Scientist: Which surface does the binder cover on this Toprim domain-containing protein from a Nitrospirota bacterium?

Colleague: A mostly helical patch, with hydrophobic side chains amid charged ones. Every structure here is predicted, and every change in binding is a model's estimate from those structures.

Scientist: The target is MKLDIEEIEYIRRIFDDLLYLNRSIPIIVEGKRDRIALKRLGLEGKIILLHRGQNIYEFCEDILKKYEKVILLIDWDKRGEQLYQKVTDLLKGHFEEYSIFRETLIRLFGKEIKEVEEIPKILREYGIFQ

The starting binder is SEEDRREIDRMLNKLILLLALMAVAVPYALAASPNEASRQLKADYKRLKERYRALVEKADRGEVTLEEARREVESIRREAERAMQ

A model of the two together, with the target as the first chain:
Amino acid sequence: MKLDIEEIEYIRRIFDDLLYLNRSIPIIVEGKRDRIALKRLGLEGKIILLHRGQNIYEFCEDILKKYEKVILLIDWDKRGEQLYQKVTDLLKGHFEEYSIFRETLIRLFGKEIKEVEEIPKILREYGIFQ
Amino acid sequence: SEEDRREIDRMLNKLILLLALMAVAVPYALAASPNEASRQLKADYKRLKERYRALVEKADRGEVTLEEARREVESIRREAERAMQ
């Protein structure tokens, strides 16, 4: 998918703002490779792994006790979509305000990448990231 | 037509970027002034996001013309920009 200069600038601003939000709002990812990828983008806030030895219900219950808002960056392959639906059902409205970030990535890049760990690669290909 | 679908998709791509920028504006506004205007910005964002999702669904089903899509995209864009003033 080709992006024009305006779209590239918007995406750069969106990631700068994500960096700001992550200082106080956790990002939830599936695994260690996803967290490493997001750290390469400059995210230095809390990035929480979904399956840290807990079942999904216990994980989501702990999230709801600690955080008012969360950002979900879960893969969008078939398994990831099923997992996303389950997590959003359990977190209810706590994810909704920032659900647009994942939706944006899927809309713009969903034919080219399916995993969060691939985000640095695709941003590099468009010149958005070093 | 194929060309119409491409144009609709281009408009939707630009619009979701604007809505994503609006989403980040909500916490900045609430941090500066947790007042009725900031809560209204959050409500506007939620409503516009739902209109966007509905438009995407119609476009995916081929149930919207290019002119209809252009009108709705422009309406959402104007409301988002006004809300962020």
């Amino acid at each position: 998918m080709k992006l024009d200069i305006e779209e590239i600038e918007y995406i750069r601003r969106i990631f700068d703002d994500l960096l700001y939000l992550n200082r106080s709002i956790p990002i939830i990812v599936e695994g260690k490779r996803d967290r490493i990828a997001l750290k390469r983008l400059g995210l230095e806030g809390k990035i929480i792994l979904l399956h840290r030895g807990q079942n999904i219900y216990e994980f989501c219950e702990d999230i709801l006790k600690k955080y008012e808002k969360v950002i979900l960056l879960i893969d969008w392959d078939k398994r990831g979509e099923q997992l996303y639906q389950k997590v959003t059902d359990l977190l209810k409205g706590h994810f909704e305000e920032y659900s647009i970030f994942r939706e944006t990535l899927i809309r713009l890049f969903g034919k080219e990448i399916k995993e969060v760990e691939e985000i640095p690669k695709i941003l590099r290909e468009y010149g958005i990231f070093q | 037509s194929e060309e119409d679908r491409r144009e609709i998709d281009r408009m939707l791509n630009k619009l979701i970027l604007l809505l994503a920028l609006m989403a980040v504006a909500v916490p900045y506004a609430l941090a500066a002034s947790p007042n009725e205007a900031s809560r209204q910005l959050k409500a506007d964002y939620k409503r516009l996001k739902e209109r966007y999702r509905a438009l995407v669904e119609k476009a995916d089903r081929g149930e919207v013309t290019l002119e209809e899509a252009r009108r709705e995209v422009e309406s959402i864009r104007r409301e988002a920009e006004r809300a962020m003033q």

Each round mutates the parent sequence, the best so far. What comes of Leu21Met, Lys42Tyr and Tyr52Glu?

Colleague: Predicted affinity is much lower. On the binder's first helix, Met21 loses leucine's contact with target Ile14. On its second, Tyr42 gives up a salt bridge to target Glu97, and Glu52 a hydrogen bond to target Arg107. Any of these could contribute.

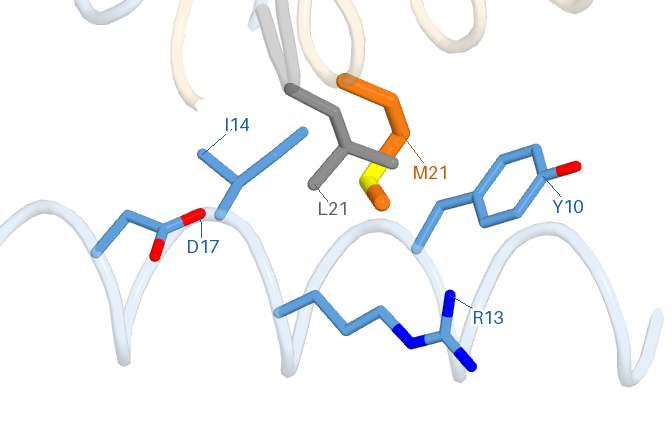
Leu21Met beside target Tyr10, Arg13, Ile14 and Asp17, with old side chains gray, new ones orange and target residues blue. Here and below, any dashes link polar atoms that lie close in one sampled model; the text goes by what most predictions agree on, which may be fewer bonds.

Scientist: How about Leu17Phe with Pro27Lys?

Colleague: The pair underperforms badly in silico. Originally, Leu17 lies against target Glu7, Tyr10, Ile14 and Leu108, and Pro27 against target Leu21 and Tyr98. The mutant cannot be placed reliably, so crowding by the ring or an awkward charge is only conjecture.

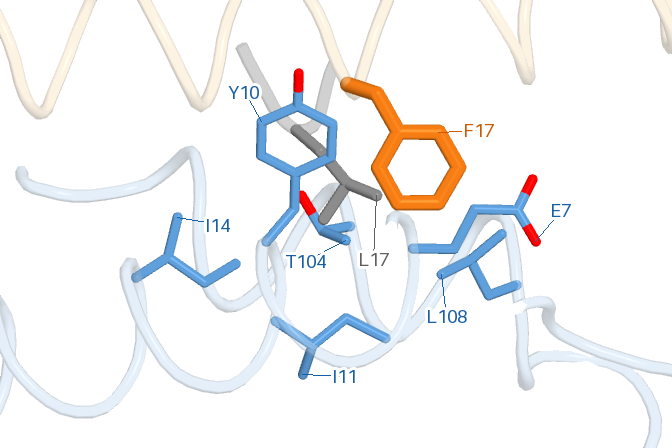
Leu17Phe with target Glu7, Tyr10, Ile14 and Leu108.

Scientist: And Tyr28Asp with Arg53Val?

Colleague: Predicted affinity is essentially unchanged, so the parent stays. Asp28 hydrogen-bonds to target Tyr20, where tyrosine bonded to target Asp17. Val53 abandons arginine's salt bridges to target Glu96 and Glu103, but binder Lys49 picks up Glu103, perhaps compensating.

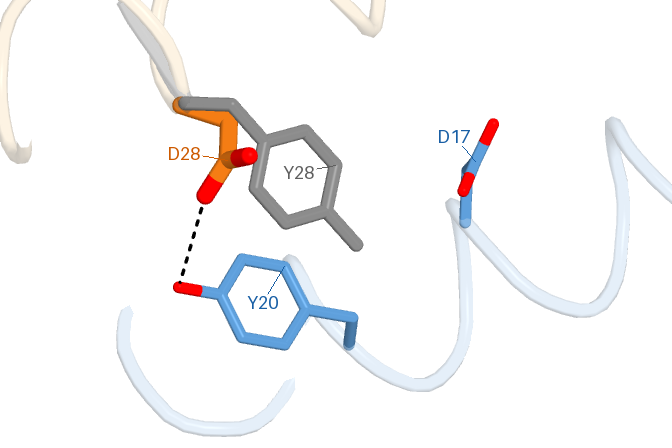
Tyr28Asp with target Asp17 and Tyr20.

Scientist: What happens with Tyr28Glu and Lys49His?

Colleague: They underperform in silico. Glu28 replaces the hydrogen bond to target Asp17 with a nearby like charge, a plausible penalty. His49 hydrogen-bonds to target Glu103 but loses lysine's salt bridge to target Glu96.

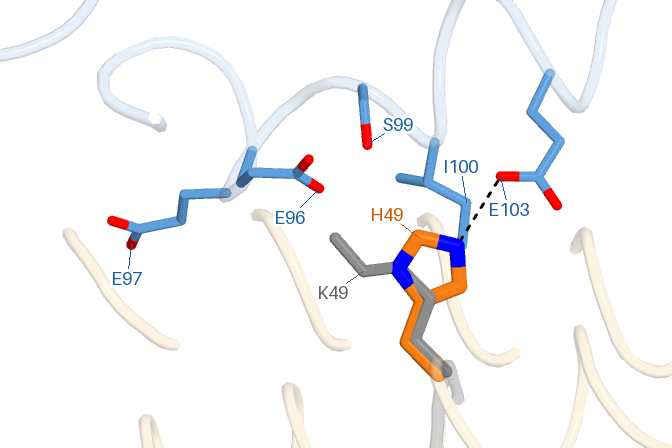
Lys49His near target Glu96, Ile100 and Glu103.

Scientist: Take Asn13Arg, Ile16Ala and Ala23Phe, all on the first helix.

Colleague: Predicted affinity is far lower. Arg13 exchanges a hydrogen bond to target Arg107 for a salt bridge to target Glu7, and Phe23 fills space against target Glu97, Tyr98 and Ile100. Ala16, however, no longer reaches target Ile100 or Glu103, and that lost packing may outweigh the additions.

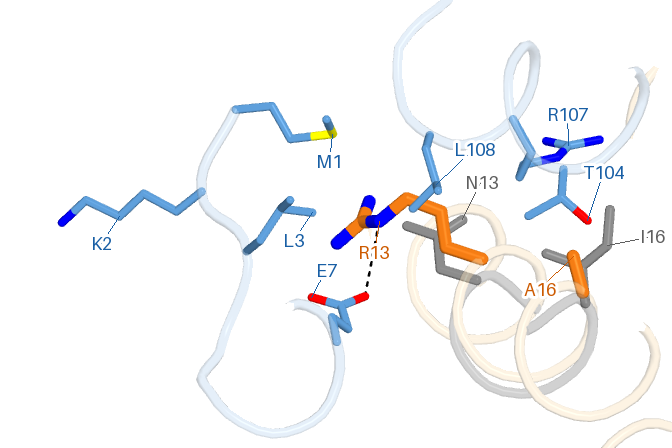
Asn13Arg and Ile16Ala near target Glu7, Thr104 and Arg107.

Scientist: What about Asn13Tyr and Ala23Val?

Colleague: In silico, this underperforms by a wide margin. Val23 gains contact with target Tyr98, Ile100 and Phe101. Tyr13 reaches target Met1 but drops asparagine's hydrogen bond to target Arg107. That bond also vanishes in the previous round, suggesting it matters.

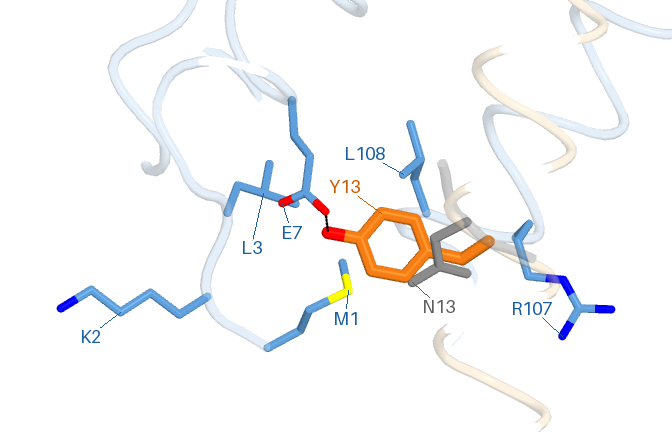
Asn13Tyr near target Met1, Arg107 and Leu108.

Scientist: Where do Ala20Tyr and Val24Arg lead?

Colleague: To higher predicted affinity, and a new parent. Ala20 touches only target Ile14, whereas tyrosine spans target Tyr10, Ile14, Ile100 and Phe101 and hydrogen-bonds to target Asp17. Arg24 turns valine's simple contact with that aspartate into a salt bridge. Together they seem to suit a hydrophobic patch with an acidic rim.

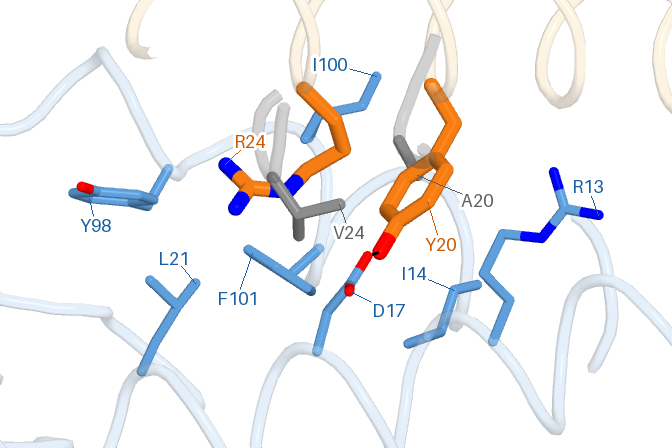
Ala20Tyr and Val24Arg with target Ile14, Asp17, Ile100 and Phe101.

Scientist: From there, Leu17Val and Arg24Lys?

Colleague: Predicted affinity ends up much lower. The shorter Val17 keeps target Tyr10 but loses target Glu6 and Glu7. Lys24 preserves the salt bridge to target Asp17 while leaving target Phe101, so matching the charge may not be enough.

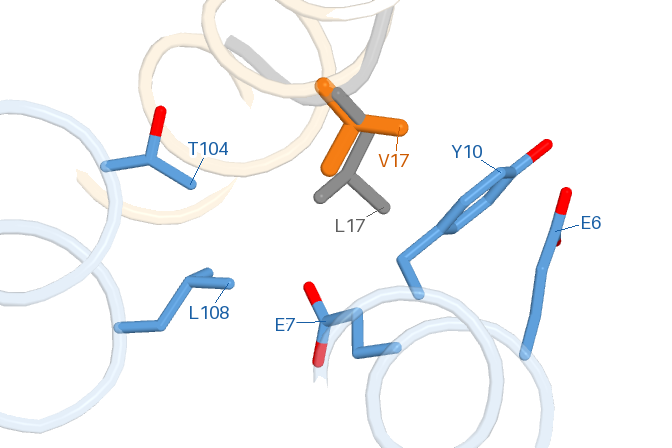
Leu17Val near target Glu6, Glu7 and Tyr10.

Scientist: What do Ile16Asn and Tyr20Phe do?

Colleague: They underperform severely in silico, with no trustworthy bound arrangement. Asparagine puts a polar group where isoleucine rests on target Glu103, Thr104 and Arg107. Phenylalanine lacks the hydroxyl that bonds to target Asp17. Either could be costly.

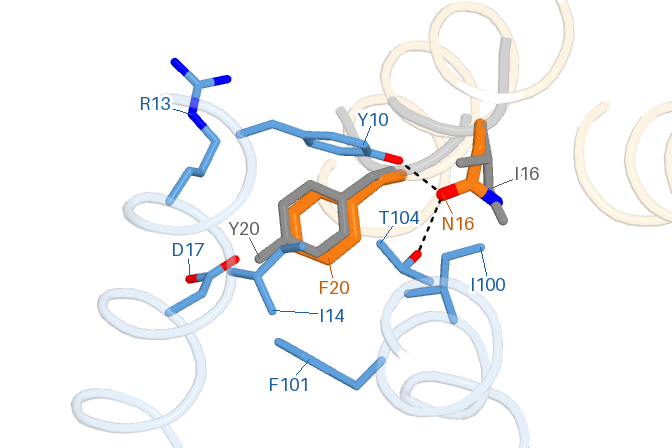
Tyr20Phe and Ile16Asn near target Asp17, Ile100 and Thr104.

Scientist: Suppose the mutations are Leu17Ile and Tyr20Val.

Colleague: Predicted affinity is far lower, and the docking is again uncertain. Valine presumably cannot cover the ring's hydrophobic patch or reach target Asp17. Both new residues also branch near the backbone, which helices tend to disfavor.

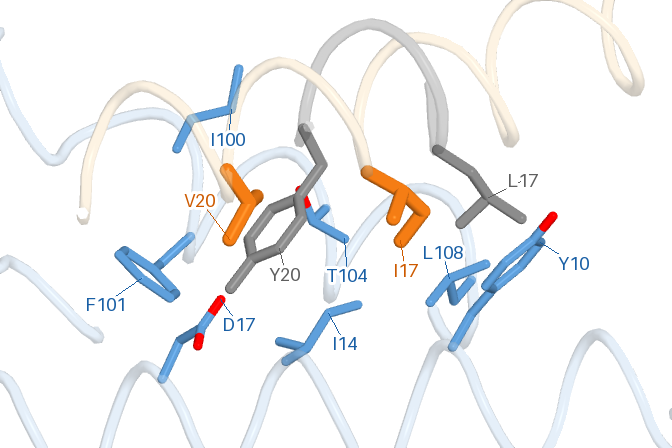
Tyr20Val and Leu17Ile near target Tyr10, Ile14 and Asp17.

Scientist: How do Leu17Glu, Asp44Glu and Lys49His fare?

Colleague: They underperform heavily in silico. Glu17 retains only target Tyr10, and position 44 has no lasting contact either way. His49 replaces lysine's salt bridge to target Glu103 with a hydrogen bond. Binder Asp9 and Lys14 also lose salt bridges, leaving no single culprit.

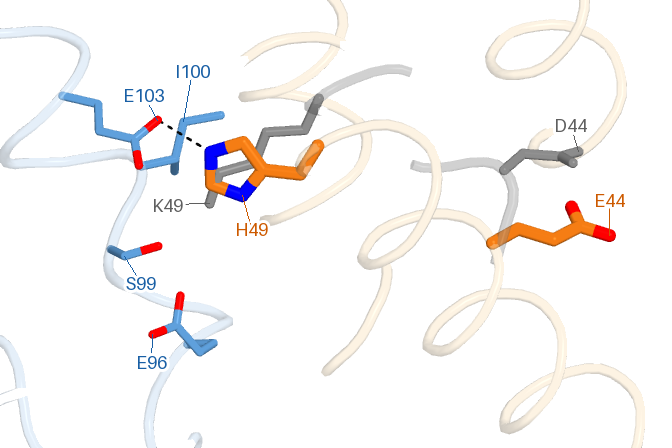
Lys49His and Asp44Glu, with target Ser99, Ile100 and Glu103.

Scientist: And Leu17Glu with Ala23Phe and Pro27Met?

Colleague: This combination outperforms the parent in silico and replaces it. Phe23 extends alanine's contact with target Ile100 to Tyr98 and Phe101. Met27 moves from target Glu97 to target Leu21, and removing proline may steady the helix. Glu17 still touches target Tyr10 but sits near the like-charged target Glu7, so it may merely be tolerated.

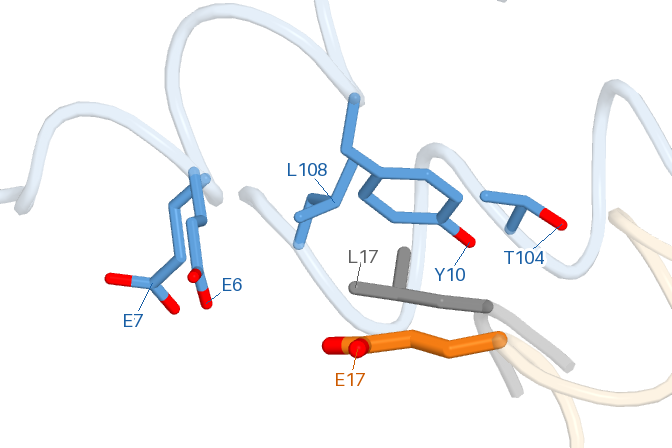
Leu17Glu beside target Glu6, Glu7 and Tyr10.

Scientist: What follows from Leu12Ala, Leu21Ile and Arg53Ser?

Colleague: Predicted affinity is about level, and the parent is kept. Ala12 only grazes target Arg107, where leucine lay against it. Binder position 21 contributes little contact either way, and Ser53 gains a hydrogen bond to target Glu103. These positions look forgiving.

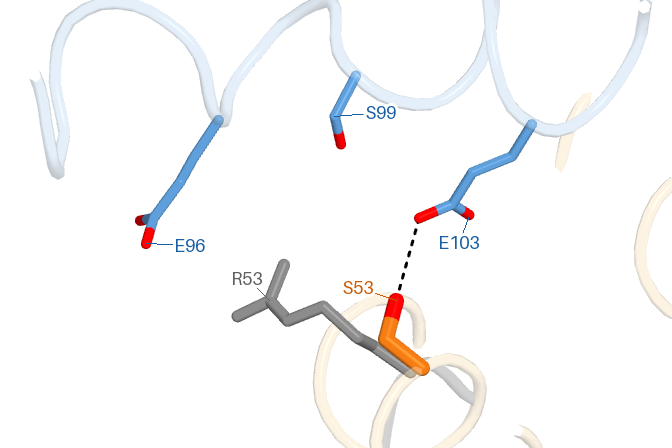
Arg53Ser near target Glu96, Ser99 and Glu103.

Scientist: What about Phe23Met and Met27His?

Colleague: Predicted affinity comes out much lower. Met23 touches the same target residues as phenylalanine, while His27 keeps target Leu21 and adds a hydrogen bond to target Tyr98. The contacts don't explain this, though a rigid ring may fill position 23 better.

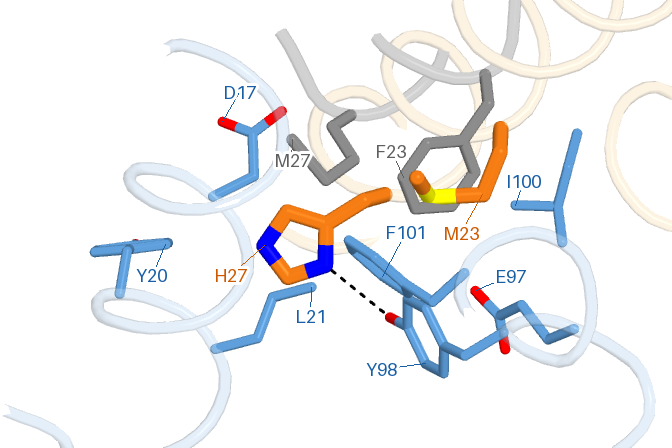
Phe23Met and Met27His near target Leu21, Tyr98, Ile100 and Phe101.

Scientist: On the second helix, Lys46Met and Lys49His?

Colleague: Predicted affinity is higher, making this the parent. Lys46 has no stable partner, whereas methionine lies along target loop residues Glu96 and Glu97. His49 rests on target Ser99 and Ile100, with a hydrogen bond replacing the salt bridge to Glu103. Since His49 also appears in earlier losses, its value may depend on context, or Met46 may supply the gain.

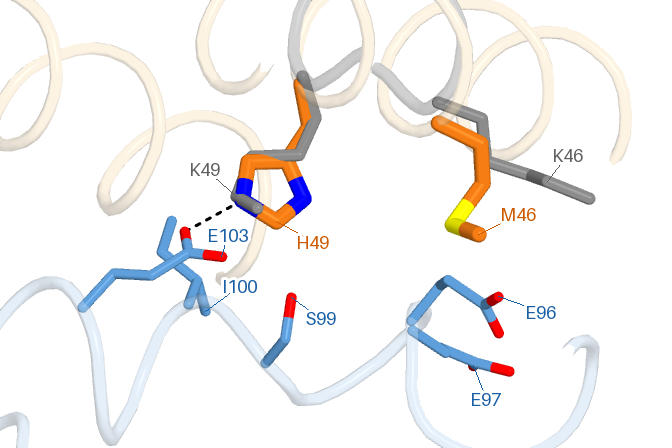
Lys49His and Lys46Met with target Glu96, Glu97, Ser99 and Glu103.

Scientist: What is the effect of Leu12Pro, Asn13Ala and Arg24Lys?

Colleague: The trio underperforms sharply in silico, and its position on the target is unclear. Proline could disrupt the first helix, alanine cannot make asparagine's hydrogen bond to target Arg107, and lysine lacks arginine's flat head beside target Arg13 and Asp17.

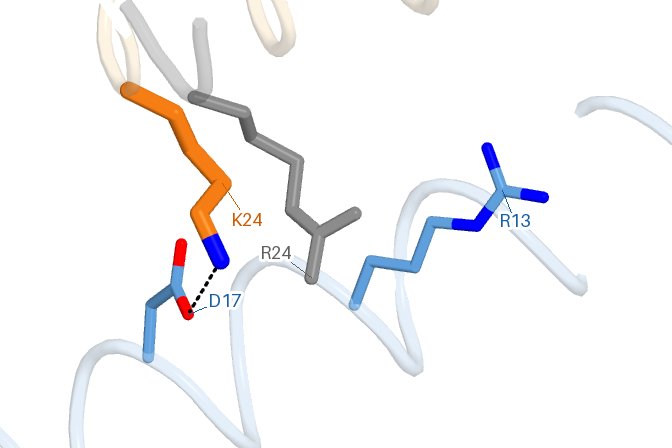
Arg24Lys with target Arg13 and Asp17.

Scientist: And Ile16His with Tyr45Val?

Colleague: Much lower predicted affinity results. His16 keeps target Glu103, Thr104 and Arg107, but both mutated positions lose target Ile100. Uncovering that hydrophobic side chain from both helices is a likely cost.

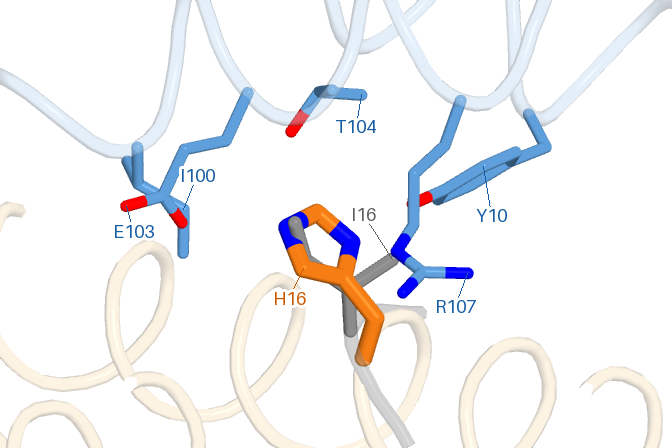
Ile16His near target Ile100, Glu103, Thr104 and Arg107.

Scientist: Which design is best overall?

Colleague: The one carrying Leu17Glu, Ala20Tyr, Ala23Phe, Val24Arg, Pro27Met, Lys46Met and Lys49His. It far outperforms the start in silico, with a confidently modelled interface.

Its sequence is SEEDRREIDRMLNKLIELLYLMFRAVMYALAASPNEASRQLKADYMRLHERYRALVEKADRGEVTLEEARREVESIRREAERAMQ

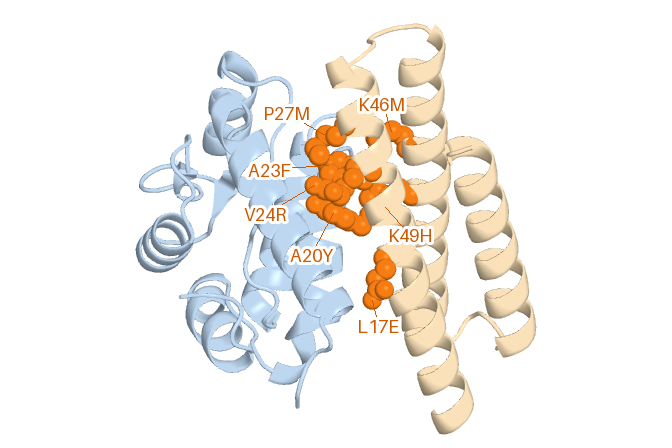
The final complex, with target pale blue, binder pale orange and side chains that differ from the start as orange spheres.

Scientist: So what does this target want from a binder?

Colleague: The predictions favor covering target Ile100 and Phe101, using binder Ile16, aromatic rings at 20 and 23, and Tyr45, with Met27 against target Leu21. Around that core, they favor Tyr20's hydroxyl and Arg24 toward target Asp17, and hydrogen bonds from Asn13 and Tyr52 to target Arg107. Lys42, Met46 and His49 suit the acidic stretch from target Glu96 to Glu103.

They lean against small or polar residues at binder position 16, replacing Asn13 or Tyr20, lysine at 24 and proline at 12. Because the mutations come in groups, each individual preference remains an inference.